Nanobody design against a bacterial DUF2835 domain-containing protein

An arginine on a short helix marked the site on this target, a bacterial DUF2835 domain-containing protein. Nearby lay a second helix bearing leucine and tyrosine side chains, and a largely polar loop. All structures and binding effects described here were computed by a model, and none was measured in an experiment.

Target sequence: MPHYEFRLAISPEQYLAYYKGTIKQVIVTCDNGQRLQFPAALLRQFVSQHGIQGNFELQCDEQGRNATLIRRR

Starting nanobody: EVQLVESGGGLVRAGGSLRLSCAASLRISSDTLLILGWFRQDPGKEREFVAAILSSSDSTSYPDSVKGRFTISKDNARNAVYLQMNNLKPEDTAVYYCAVMVLGRGPSDEFDYWGQGTQVTVSS

In silico complex, binder last:
């Protein structure tokens, strides 16, 4: 199962920007240097009063579907 | 069950002002992780984002089409969200909807609760 590890530090204001109606994808640089793009909708469950902070792992099938985002730390 | 009820719509001349209100049955406070929003829709078109505010702070977001003219605000004591619309233009004519997204839930980019809408008509 493919998986990708990366860090996020998204402020509440930055997260709110996804609701301007034009940006629905998040682009990150993984720990291994790869660029990864995934739906911003996956971040919703991790939003707190401090935005989204921490280390994350994205797991998906080999076609990039059925993505699951997990907070590692 | 969450209910959202909009009010304050009506007919106004171009250049005028209106204030929309949205009464919510869920608690709005700094402890609740919500995005509170206003959307609008012309017949036969997709809903258009108009304004959003975080329940946990005063952070807001607006599209360029209304920035500087519209202001979203909240009143925790009244469980209410407001949209102050100034310098109204005929293109602002639409049905305006109040909406709430509950953060910290599973993946989705859709708002969870919607009001019935209130008509705003701006005449030349």
């Amino acid at each position: 199962m493919p998986h990708y590890e990366f860090r996020l530090a998204i402020s509440p204001e930055q997260y709110l920007a996804y609701y301007k109606g034009t940006i629905k994808q998040v682009i990150v640089t993984c720990d291994n240097g790869q660029r990864l793009q995934f739906p911003a909708a996956l971040l919703r469950q991790f939003v707190s009063q401090h935005g989204i902070q921490g280390n994350f792992e994205l797991q998906c099938d080999e076609q990039g579907r059925n993505a699951t985002l997990i907070r590692r730390r | 069950e969450v209910q959202l009820v909009e009010s304050g719509g009506g007919l106004v001349r171009a250049g005028g002002s209106l204030r929309l209100s949205c009464a919510a049955s869920l608690r709005i406070s700094s402890d609740t992780l919500l995005i509170l929003g206003w959307f609008r829709q012309d017949p036969g078109k997709e809903r258009e984002f108009v304004a959003a505010i975080l329940s946990s702070s005063d952070s807001t977001s607006y599209p360029d089409s209304v920035k500087g003219r519209f202001t979203i605000s909240k009143d925790n004591a009244r469980n209410a969200v407001y949209l102050q619309m100034n310098n109204l233009k005929p293109e602002d004519t639409a049905v305006y909807y109040c909406a709430v997204m509950v953060l910290g839930r599973g993946p989705s980019d859709e708002f969870d609760y919607w009001g019935q809408g209130t008509q705003v008509t701006v005449s030349s």

Numbering runs sequentially along each chain and follows no antibody scheme. In the starting model, the binder's CDR3 ran past that arginine, target R44, making backbone hydrogen bonds to it and a salt bridge through D112. Binder I35, F49, L54 and S61 faced the helix carrying target P12, L16, Y19 and K20. Each trial mutated the current lead, initially this starting design.

The first trial, P107S in CDR3, came out ahead in the prediction. Serine kept the proline's contact with target L42, but the hydrogen bonds around it shifted. Binder G106 replaced R105 as the backbone partner of target Q45, and the backbones of binder R105 and S108 gained bonds to target R44. Removing the proline ring may have freed the loop to settle around the arginine. This design became the current lead.

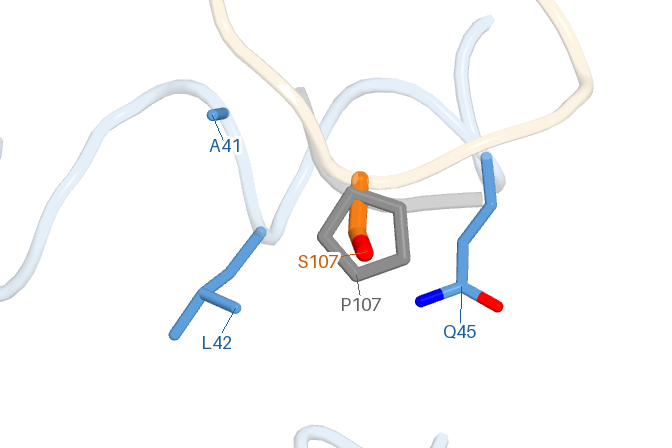
P107S beside target A41, L42 and Q45, with the old side chain gray, the new one orange and target residues blue. Dashes in these pictures mark polar contacts in a single prediction; the text counts only contacts that most of the models share.

With S57Y in CDR2, predicted binding was stronger. The serine had only grazed target E13, whereas the tyrosine rested against target P12 and hydrogen-bonded to the backbone of target Q49. Binder T32 and S56 also gained bonds to Q49, and binder G104 to the backbone of target V47. Tyrosine probably suited this spot because its ring could cover a proline while its hydroxyl reached the loop. The mutation was kept.

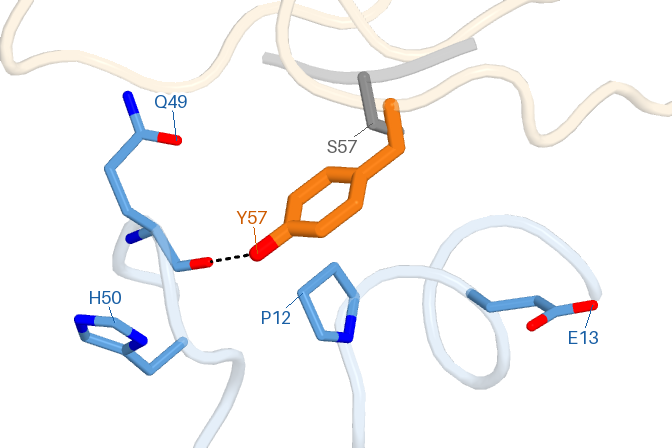
S57Y with target P12, E13, Q49 and H50.

S61I, at the end of CDR2, was predicted to boost binding. In the current lead, the serine had touched target L16 and hydrogen-bonded to the backbone of target K20. Isoleucine gave up that bond but lay against L16, Y19 and K20. Binder D109 also met target K24, while binder F49 lost contact with Y19. Covering this largely nonpolar surface was apparently worth more than the hydrogen bond, and the current lead now carried P107S/S57Y/S61I.

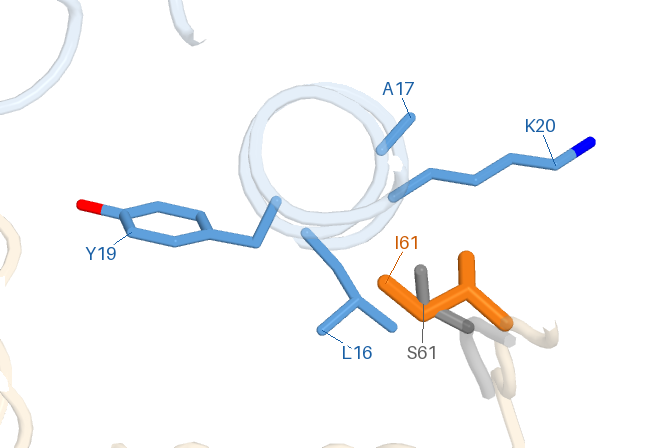
S61I with target L16, A17, Y19 and K20.

L54A in CDR2 fell far behind in the prediction. The leucine had nestled against target P12, E13 and L16, and with alanine the model could not place the binder reliably. The short methyl group probably left a gap against the helix. Leucine stayed.

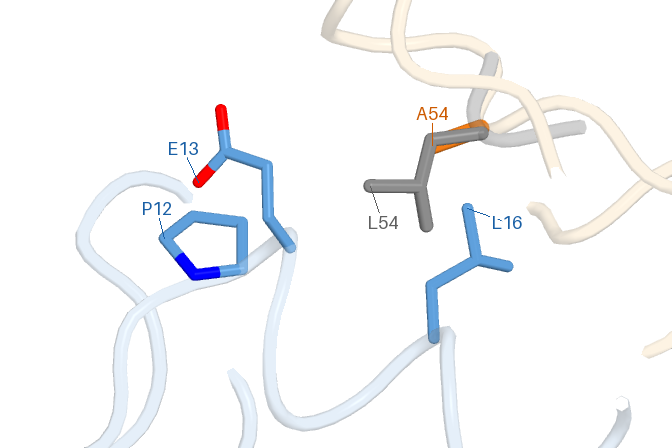
L54A with target P12, E13 and L16.

The CDR3 mutation G104Y was expected to give a much weaker binder and was dropped. The glycine had made backbone-to-backbone hydrogen bonds with target R44 and V47, and the variant yielded no trustworthy complex. So close an approach may have left no room for a ring, or required a conformation that glycine adopts most easily.

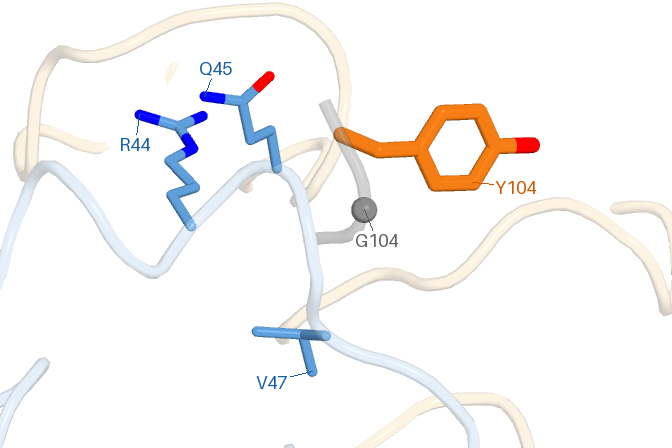
G104Y with target R44, Q45 and V47.

Next door, L103I was predicted to bind far worse. Leucine had sat against target Y15 and V47, but the isoleucine variant had no dependable binding mode. The two side chains are equally large and similarly hydrophobic, so shape was the likely cause: isoleucine branches closer to the backbone. Leucine was retained.

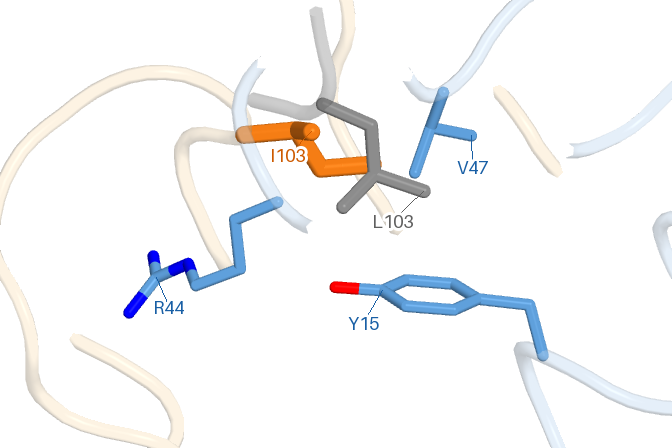
L103I with target Y15, R44 and V47.

D31S in CDR1 left predicted binding about the same. The aspartate had only brushed target Q49, and the serine variant formed a backbone hydrogen bond to it. That bond brought no evident benefit, and the mutation was not adopted.

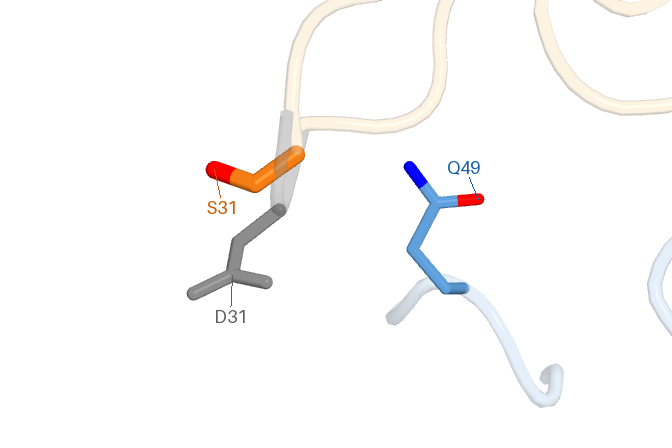
D31S with target Q49.

V102I in CDR3 also came out level with the current lead and was set aside. Both residues bonded to target R44 through their backbone, which an extra methylene need not disturb. Binder D31 picked up a backbone bond to target Q49, again without apparent effect.

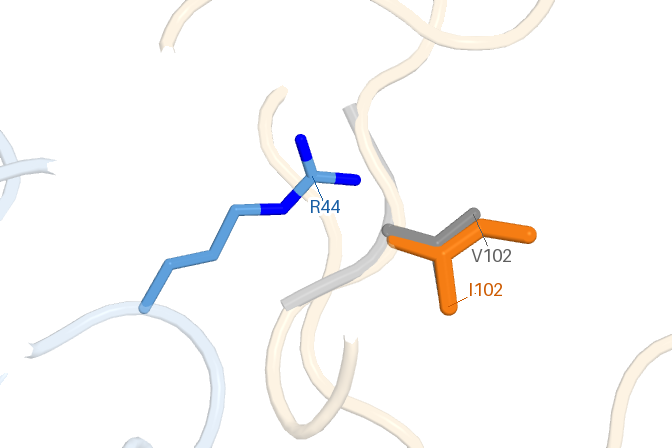
V102I with target R44.

Reversing a CDR1 charge with D31K made little difference to predicted binding. The lysine's backbone bonded to target Q49, which aspartate had scarcely reached, while binder T32 lost its own bond to that residue. Negative, neutral and positive side chains had fared alike here, suggesting a peripheral position. Aspartate remained.

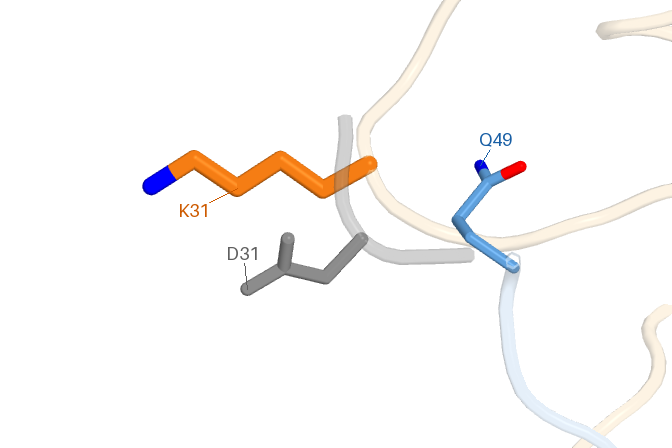
D31K with target Q49.

I35V in CDR1 was predicted to diminish binding. Isoleucine had spanned target L16 and Y19, whereas valine, one carbon shorter, reached only L16. The lost contact with the tyrosine was the likely cost, and the mutation was rejected.

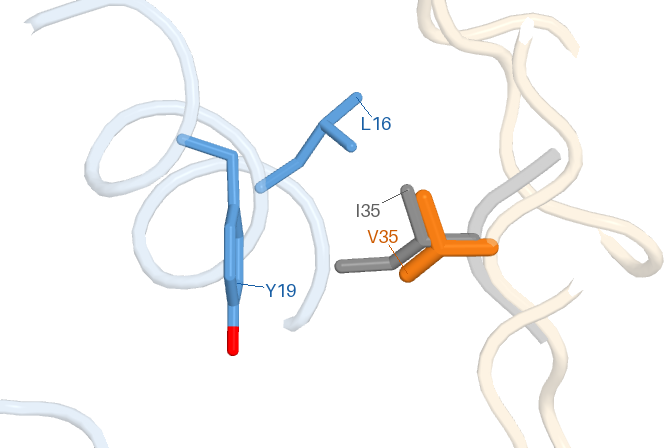
I35V with target L16 and Y19.

For V102L in CDR3, predicted binding was essentially unchanged. The backbone bond to target R44 survived, as it had with isoleucine, so this position seemed to work through its main chain. Valine was left in place.

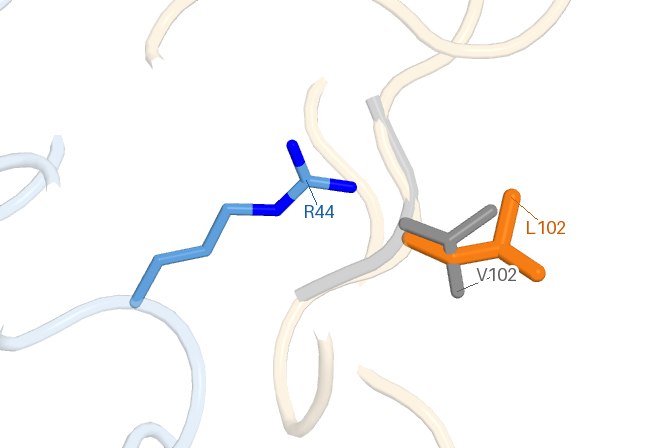
V102L with target R44.

M101A in CDR3 was predicted to bind much worse. Methionine had lain against both target Y19 and R44, and without it the model found no convincing arrangement of the pair. Alanine was probably too short to fill the space between them and was not kept.

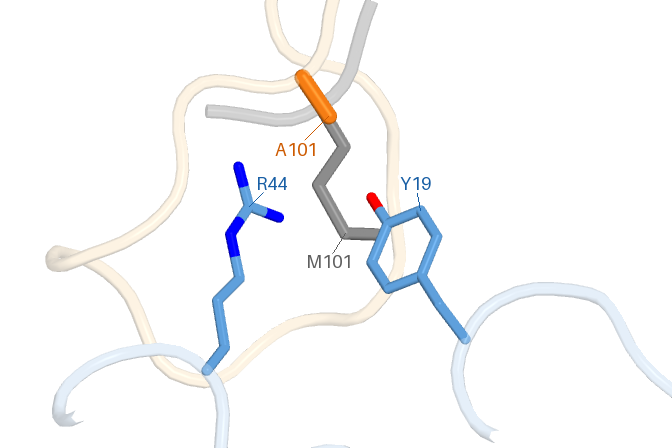
M101A with target Y19 and R44.

M101Y, at the same position, came out far behind in the prediction. Tyrosine gave no reliable complex in which to compare the methionine's contacts with target Y19 and R44. Since both a small residue and a bulky ring had fared badly, the space seemed to call for a long, slender, flexible side chain. Methionine stayed.

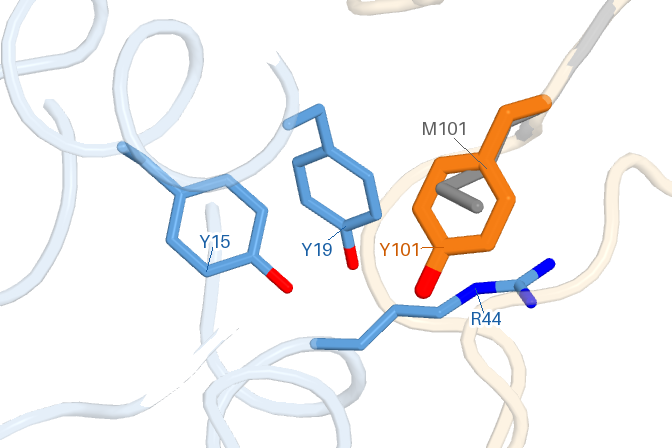
M101Y laid onto the earlier design's pose, with target Y15, Y19 and R44.

Predicted binding was much weaker with G106P in CDR3. Glycine's backbone hydrogen bond with target Q45 gave way to simple contact from the proline, and binder R105 lost its backbone bond to target R44. New contacts from binder I35, I61 and S107, with target Y15, A17 and R44 respectively, did not compensate. Proline lacks an amide hydrogen and restricts the backbone, and either property could have upset the loop. It was discarded.

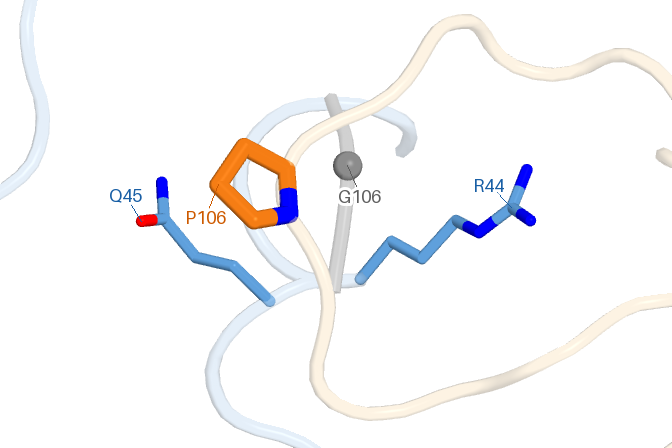
G106P with target R44 and Q45.

S107A in CDR3 neither raised nor lowered predicted binding appreciably. In the current lead the serine only skimmed target A41, L42 and R44, and alanine did likewise. The earlier gain at this position therefore probably came from removing proline, with little owed to the hydroxyl. Serine was retained.

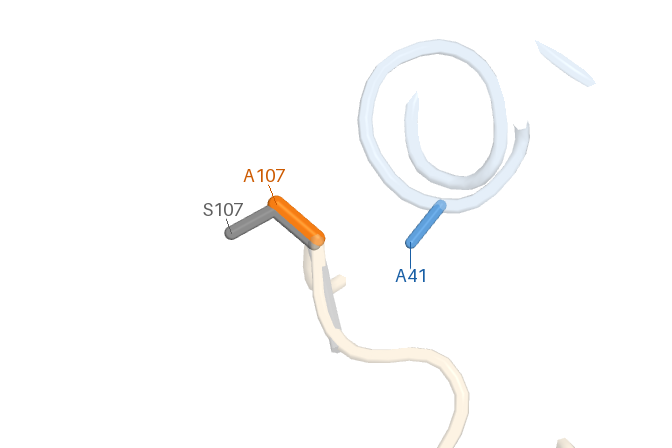
S107A with target A41.

S59N in CDR2 was expected to bind about as well as the current lead. Like serine, asparagine touched target E13 and hydrogen-bonded to it, so either small polar residue seemed adequate beside this carboxylate. The mutation was not taken forward.

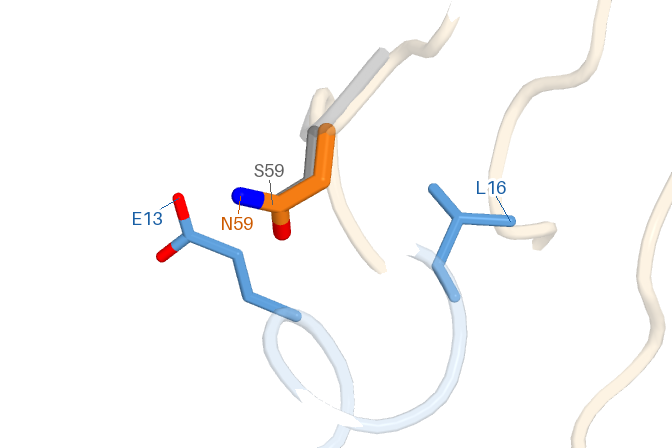
S59N with target E13 and L16.

The best design overall was P107S/S57Y/S61I. It was predicted to bind far better than the starting nanobody, although confidence in its modelled interface was only moderate.

Final nanobody: EVQLVESGGGLVRAGGSLRLSCAASLRISSDTLLILGWFRQDPGKEREFVAAILSSYDSTIYPDSVKGRFTISKDNARNAVYLQMNNLKPEDTAVYYCAVMVLGRGSSDEFDYWGQGTQVTVSS

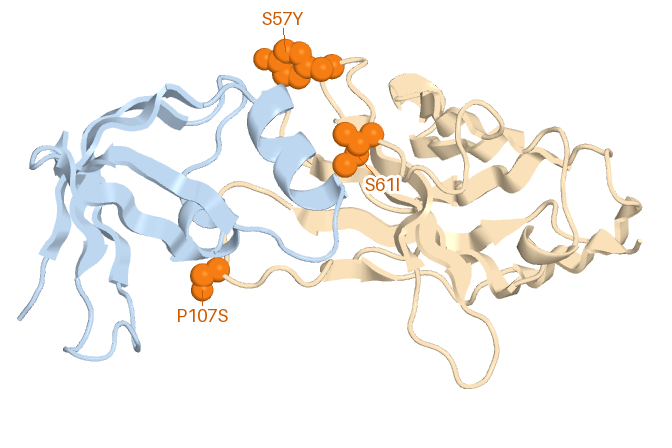
The final complex, with the target pale blue, the binder pale orange and side chains that differ from the start as orange spheres.

For this target, the predictions favored well-fitted nonpolar side chains along the helix from P12 to K20. The preferred binder residues were leucine at 54, isoleucine at 35 and 61, and tyrosine at 57, which linked target P12 to Q49. Methionine at 101 was favored against target Y19 and R44, and leucine at 103 against target Y15 and V47. Around target R44, Q45 and V47, the predictions favored a CDR3 free to hydrogen-bond through its backbone, with glycine at 104 and 106 and serine or alanine at 107. The salt bridge from binder D112 to target R44 appeared in both the starting and final models but was never tested. Binder positions 31, 59 and 102 tolerated the substitutions tried. The changes to avoid, on these predictions, were shortening 35, 54 or 101, placing a bulky ring at 101 or 104, moving the branch at 103, and putting proline at 106 or 107.